Interviewer: The target is a glyoxalase-like domain-containing protein from Actinomycetes: MRSRRSGMWWGTAIEAPDPSALARFYSELLDWPIGHEEPGTAILAPAPEGPYFVFQQADGFRPPVWPPVEGEQRPMVHFDFQVGDLDEAVAEALALGATLASHQPQDNVRVLLDPAGHPFCLCYDGDDLP

The starting minibinder has 85 residues: NPDNILRIRIFPRFKDEDGQLYYFIIDMDYDRDERRFYLRSLILYRGEYPTGELPMDYDLTKPTDESLRQRDEFFAFHRELFFLR

Predicted complex (target, then binder):
């Protein structure tokens, strides 16, 4: 497939029971304005040329299970966000409606669940980060 | 300006028909002033962790003949991971 523009745009599509509420969580967490919103769909467009972050309503949505459990849907995608202060970033995410995952395998990472139950990570890579 | 940059990684996961787990890592910087993403790396990993058997020198943002071959094989197998509806 060939794009009609010089660059090819792309994005993610994340399913949720309330896509507008989930988009608002990431909008506030990342300071990215909601670019489009309609019944059943919301889109963050932090860059005009993309990538875009699409949230879509899914009937019968069941959150993924992590760590993996036999017979349960594992996460098929997750986001990592690099942060300057891990405790402060976690406190901000919790205040916006995230929860901590019960399993935390690394000291410099915190695994959280967004309000729809998708796992995502906040990461601290040290003082010499670019 | 490090305070102006948000570093983001996206980790798609998939299994082949033998049940082997793969991770694809899209590593980007978002510049808040320019409102633009810059691709840092695009790397395929094999296994349950991003450190599978493929070496980290298969960085698709720094192409070699082998990294281009690995990229083309990955995209041919998992094309649907990179579309917006």
């Amino acid at each position: 497939m060939r794009s009609r523009r010089s660059g090819m745009w792309w994005g993610t599509a994340i399913e949720a029971p309330d896509p507008s509420a989930l988009a608002r969580f990431y909008s506030e967490l990342l300071d990215w304005p909601i670019g489009h919103e309609e019944p059943g769909t919301a889109i963050l467009a932090p860059a005009p040329e993309g990538p875009y972050f699409v949230f879509q309503q899914a009937d019968g949505f069941r959150p993924p299970v992590w760590p993996p459990v036999e017979g349960e849907q594992r996460p098929m995608v997750h986001f990592d966000f690099q942060v300057g202060d891990l405790d402060e970033a976690v406190a901000e995410a919790l205040a916006l409606g995230a929860t901590l995952a019960s399993h935390q395998p690394q000291d410099n990472v915190r695994v959280l669940l967004d309000p729809a139950g998708h796992p995502f990570c906040l990461c601290y890579d040290g003082d010499d980060l670019p | 300006n490090p305070d102006n940059i948000l570093r983001i990684r996206i980790f798609p996961r998939f299994k082949d028909e033998d049940g082997q787990l793969y991770y694809f890592i899209i590593d980007m910087d978002y510049d808040r002033d320019e409102r633009r993403f810059y691709l840092r790396s695009l790397i395929l990993y094999r296994g349950e962790y991003p450190t599978g058997e493929l070496p980290m020198d298969y960085d698709l943002t720094k192409p070699t003949d082998e990294s281009l071959r690995q990229r083309d094989e990955f995209f041919a197998f998992h094309r649907e991971l990179f579309f917006l509806r």

Where do they meet?

Designer: Binder strand 1 pairs backbone to backbone with target M76, H78, D80 and Q82. Neighbouring strands cover target W10, W32, F53 and the loop around P46, while the binder's helix reaches target W9. All structures and effects on binding here are computed, not measured. Each step edits the best design so far, the parent sequence.

Interviewer: Take L6→T + R35→M + F37→Y. Binder L6 touches target W32; on strand 3, R35 hydrogen-bonds to the target's A45 and P46 backbone, and F37 nestles among target residues including W32, P51 and F53. What happens to engagement?

Designer: Probably much weaker engagement. No reliable pose emerges, so contacts cannot show which edit is responsible.

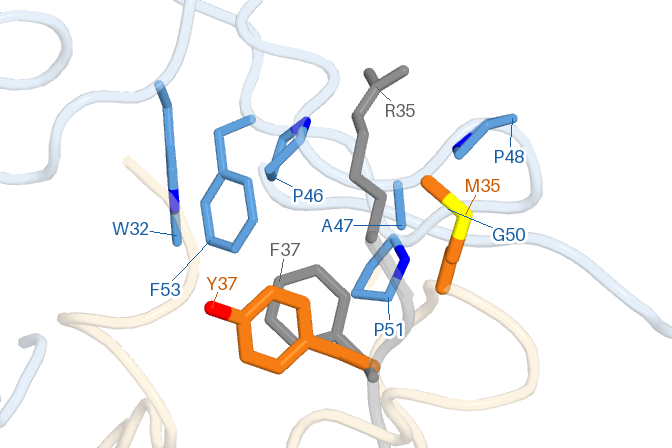
F37→Y and R35→M overlaid on the parent's pose near target W32, P46 and F53, with old side chains gray, new ones orange and target residues blue. The close-ups each come from a single predicted structure, whose polar contacts are dashed; some don't hold up in repeat predictions, and the text doesn't count them.

Interviewer: In R7→G + R13→V + E48→D, the arginines pair with target Q82 and M76, while loop residue E48 has no steady partner. Is complex formation favoured?

Designer: Disfavoured, by prediction, and the binder's placement becomes uncertain. Glycine's flexibility may loosen the pairing strand.

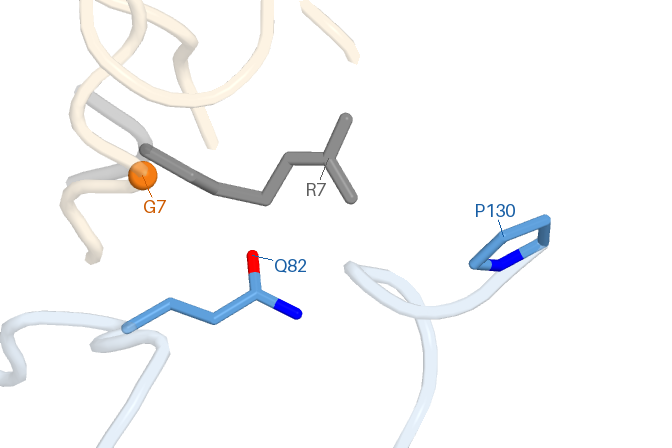
R7→G near target Q82 and P130.

Interviewer: Binder P12, on strand 1, only grazes target M76 and V77. Does P12→E reduce affinity?

Designer: No, predicted affinity increases, making this the parent sequence. The pose shifts: E12 rests against target V77, and binder R13 reaches target R74. Proline lacks a backbone amide hydrogen and fits strands poorly, so its removal may matter more than the added charge.

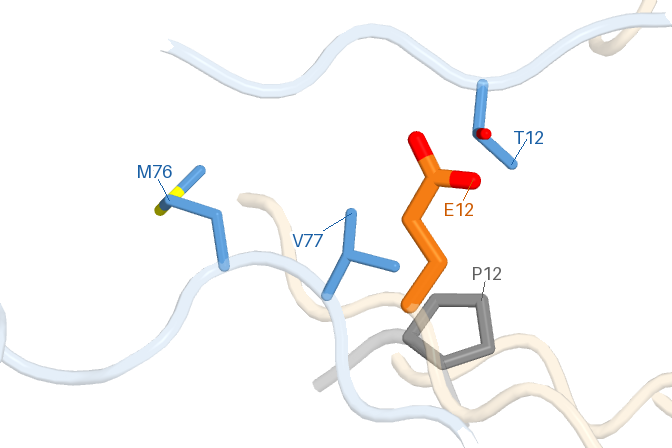
P12→E beside target T12, M76 and V77.

Interviewer: Could I10→V + R35→P + F83→W weaken the interaction? I10 contacts target W10, F53 and F79, R35 holds the target's P46 loop, and helical F83 meets target W9 through G11 and V54.

Designer: Yes, it is predicted to weaken greatly. In a shifted pose, V10 keeps only target F79, P35 loses the hydrogen bonds, and W83 has no lasting contact. Valine and proline plausibly lack the necessary reach.

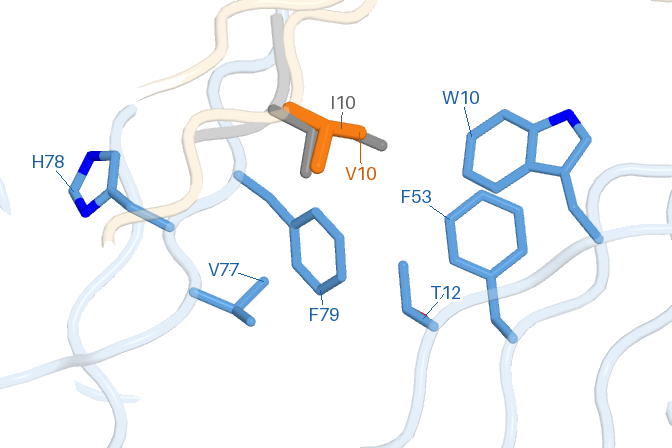
I10→V among target W10, F53 and F79.

Interviewer: With I8→V + E12→K + R13→K, the old I8 touches target W32 and F81, E12 target V77, and R13 target R74 and M76. How does the thermodynamic favourability of binding change?

Designer: It is predicted to fall sharply, with no dependable pose. Shortening I8 could loosen its fit against the aromatic rings, but the edits cannot be separated.

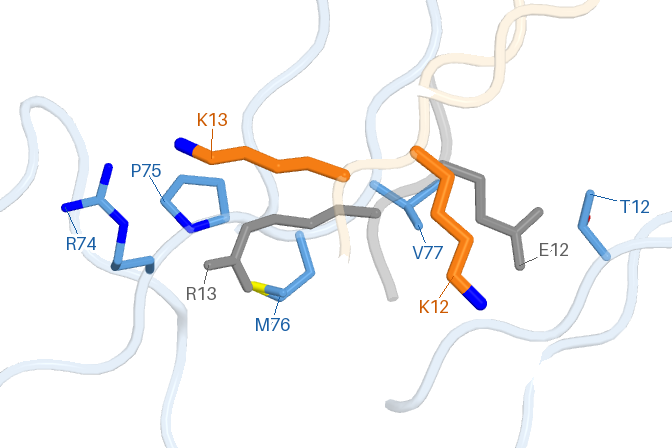
R13→K and E12→K near target R74, M76 and V77.

Interviewer: Predict the consequence of F83→Q alone, replacing the ring that lies against target W9 through G11 and V54.

Designer: Engagement is expected to be about unchanged, so the parent sequence stays. The pose shifts and Q83 finds no stable partner, suggesting the ring is dispensable.

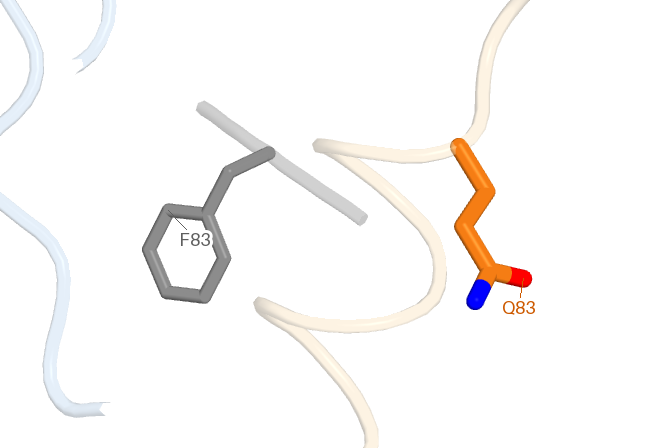
F83→Q, with the old binder overlaid on the new pose.

Interviewer: I8→Y + R9→H + R13→W alters I8, against target W32 and F81, and the arginines paired with target D80 and M76. Is the complex favoured or disfavoured?

Designer: Strongly disfavoured in the prediction, which settles on no pose. Bulky rings may crowd the paired strands.

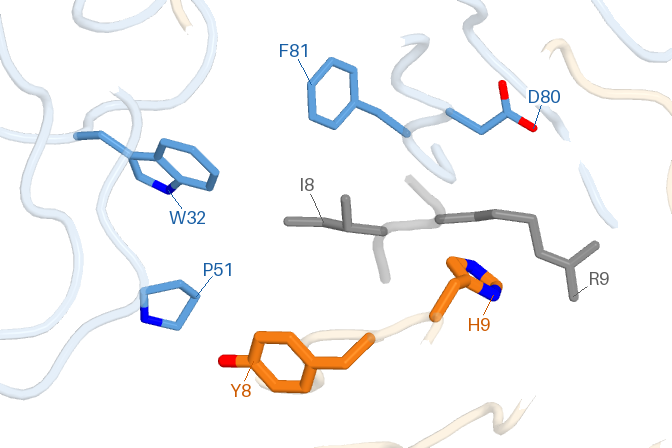
I8→Y and R9→H overlaid on the parent's pose near target W32, D80 and F81.

Interviewer: Does F37→T + D72→E + L84→M reduce affinity? F37 sits among target W32, F53 and the P46 loop; on the helix, D72 has no steady contact and L84 touches target W9 and Y52.

Designer: Yes, computed affinity drops steeply, and the docking is unclear. Threonine probably cannot fill phenylalanine's space, although both replacements of F37 come with other edits.

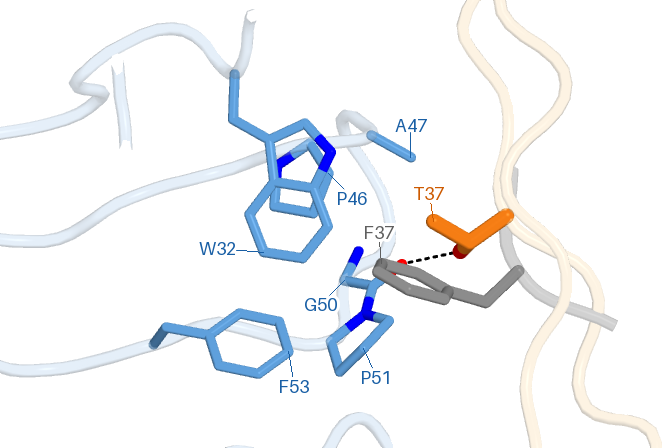
F37→T among target W32, P46, P51 and F53.

Interviewer: In E12→Y + L68→I + R71→E, E12 touches target V77, while helical L68 and R71 lie near target R4. Could this weaken the interaction?

Designer: Unlikely; it is expected to stay similar, and the parent sequence stands. Y12 still touches target V77, consistent with position 12 not needing a charge. E71 meets target R4, removing a like-charge pairing without net benefit.

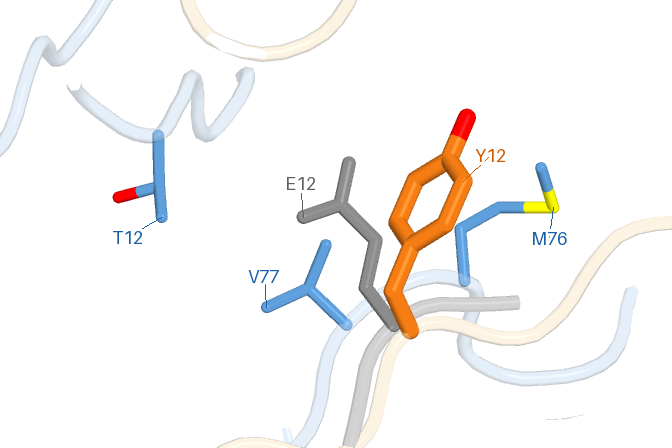
E12→Y beside target T12, M76 and V77.

Interviewer: Consider F11→H + Y58→V + F82→Q. F11 pairs with and leans on target H78, Y58 on strand 4 has no steady partner, and helical F82 brushes target A13. How is binding favourability affected?

Designer: Predicted favourability rises greatly, and all three edits carry forward. H11 keeps target H78 and adds a hydrogen bond to target D80. Binder Q82 and R79 bond to the backbone of target G11 and M8, respectively. Polar groups seem to suit these polar partners better than phenyl rings, though no edit earns sole credit.

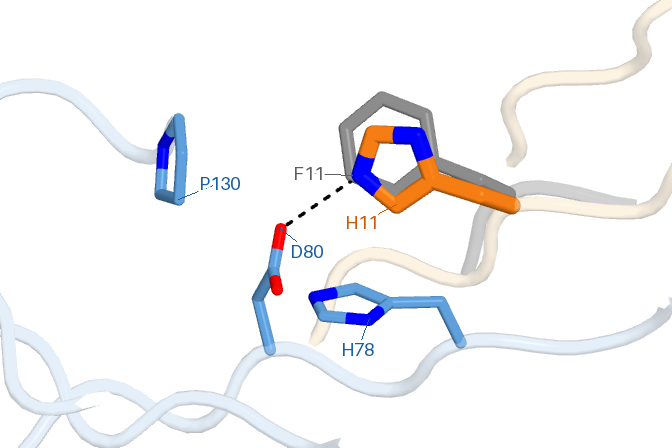
F11→H beside target H78 and D80.

Interviewer: R9→Y + R13→G + R79→H removes arginines that contact target D80, R74 through M76, and M8, respectively. What do you predict for engagement?

Designer: Probably far weaker engagement, with no trustworthy pose. Glycine would forfeit R13's side-chain contacts and might fray the strand.

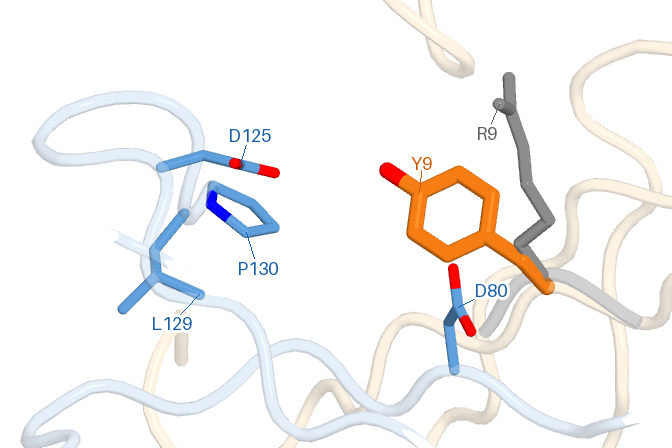
R9→Y near target D80, D125 and P130.

Interviewer: P55→L changes a binder loop residue without steady target contact. Is complex formation favoured or disfavoured?

Designer: Neither, as modelled, so the edit is not kept. L55 also stays off the target. Binder I26 and M28 move from target W9 to W10, apparently an even trade.

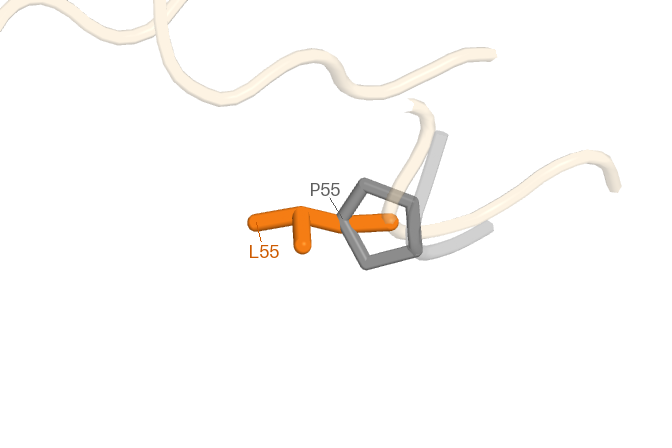
P55→L in the binder.

Interviewer: For I10→L + K15→F + R79→N, I10 now touches target W9, F53 and F79, K15 has no firm partner, and R79 bonds to the target's M8 backbone. Does affinity fall?

Designer: No, predicted affinity increases, giving a new parent sequence. L10 contacts target W10 and F79, F15 covers target M76, and N79 bonds to the target's W9 backbone. Binder H11 also gains a hydrogen bond to target H78. Aromatic rings pack well against methionine, which may contribute to the joint gain.

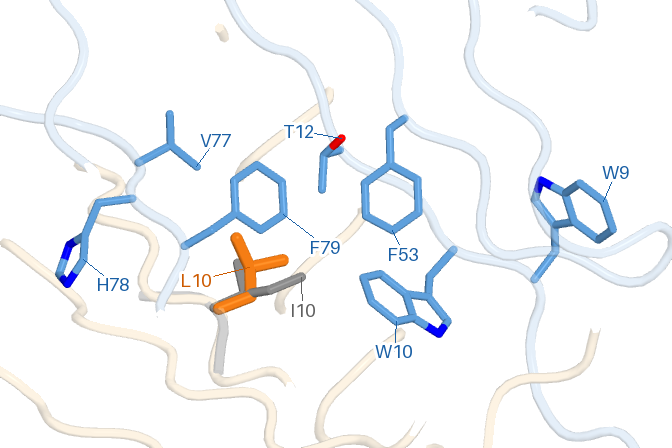
I10→L among target W9, W10, F53 and F79.

Interviewer: Could H11→Y + F75→Y + H78→L weaken the interaction? H11 bonds to target H78 and D80. On the helix, F75 touches target M8 and W10, and the binder's own H78 skims target W10 and G11.

Designer: Yes, the predicted loss is large. Y11 still bonds to target D80 but loses the side-chain bond to target H78. Y75 moves to target G7 through W9, and L78 meets target W9. Histidine may bridge its two partners better, though the helix edits could also matter.

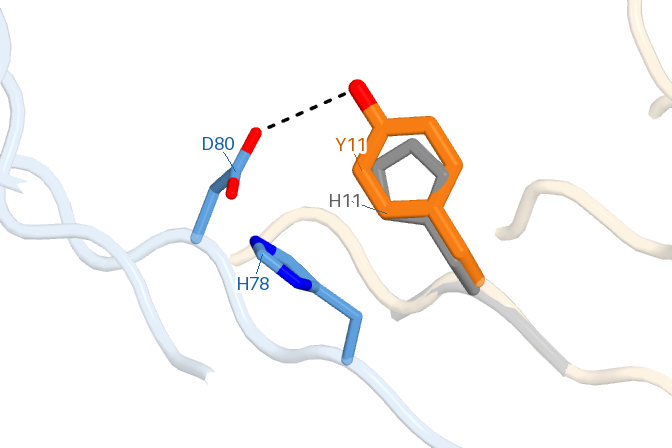
H11→Y beside target H78 and D80.

Interviewer: In F15→L + Y23→Q + R71→W, F15 covers target M76, Y23 on strand 2 grazes target H78, and R71 bonds to the target's R4 backbone. What happens thermodynamically?

Designer: Computed binding becomes much less favourable. L15 only brushes target M76, Q23 has no steady contact, and W71 trades the hydrogen bond for a glancing touch on target M8. These losses plausibly add up.

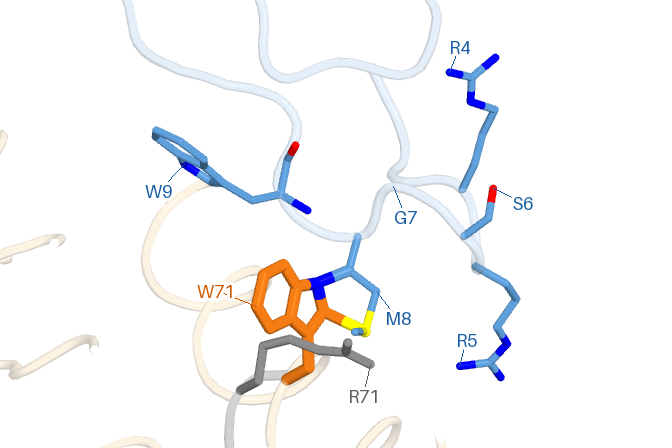
R71→W near target R4 through W9.

Interviewer: Predict engagement for L68→Q + D72→M + F75→W, all helical. L68 skims target R4, D72 now forms a salt bridge with it, and F75 contacts target M8 and W10.

Designer: Weaker engagement is expected. Q68 lacks a partner, M72 loses the salt bridge, and W75 lies along target G7 through W9. Binder L10, I26 and M28 all lose target W10, so both charge pairing and packing may suffer.

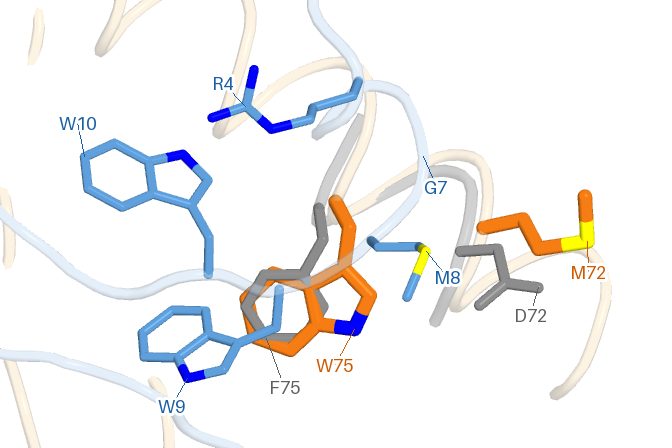
F75→W and D72→M near target R4, M8 and W10.

Interviewer: With L6→A + L21→K + R71→V, L6 rests on target F81, L21 on strand 2 grazes target R74, and R71 bonds to target R4. Is complex formation favoured?

Designer: It is predicted to be strongly disfavoured. None of the replacements holds a target contact, the pose shifts, and binder F15 leaves target M76. Shortening L6 and R71 may remove supports that position the binder.

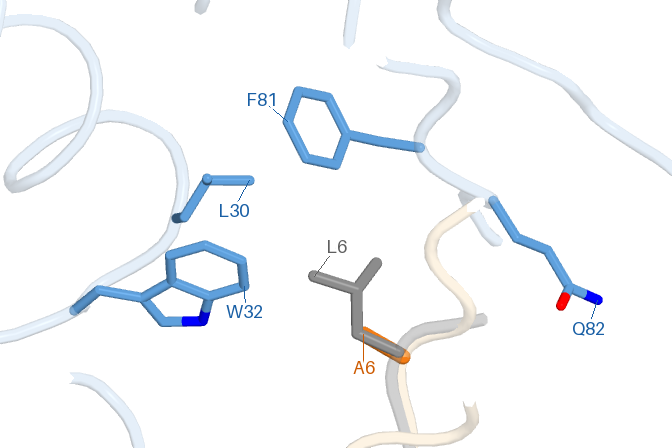
L6→A near target W32, F81 and Q82.

Interviewer: Which design ranks best overall?

Designer: The one carrying I10→L + F11→H + P12→E + K15→F + Y58→V + R79→N + F82→Q, predicted to bind far better than the start, with a confidently modelled interface: NPDNILRIRLHERFFDEDGQLYYFIIDMDYDRDERRFYLRSLILYRGEYPTGELPMDVDLTKPTDESLRQRDEFFAFHNELQFLR

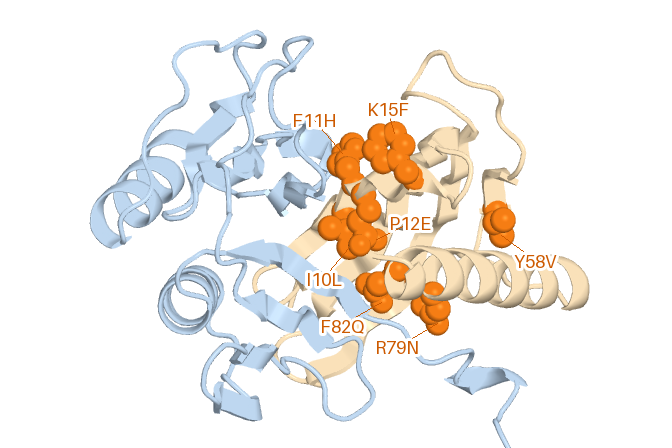
The final complex, with the target pale blue, the binder pale orange and side chains that differ from the start as orange spheres.

Interviewer: What does this target want from a binder?

Designer: The predictions favour a strand paired along target M76 to Q82, without proline at binder position 12, the only gain traced to a single edit. The other preferences are inferred from combined edits and contacts.

That strand favours aliphatic L6, I8 and L10 against the target's aromatic rings, H11 between target H78 and D80, arginines at 7, 9 and 13, and F15 over target M76. Binder Y30, R35 and F37 hold the target's P46 loop, while I26, M28 and F75 supply hydrophobic cover for target W10. On the helix, R71 and acidic D72 engage target R4, and the amides N79 and Q82 bond to the target's backbone.

The predictions argue against glycine in the pairing strand, shrinking the hydrophobic anchors, or swapping H11, F37 or F75 for larger rings.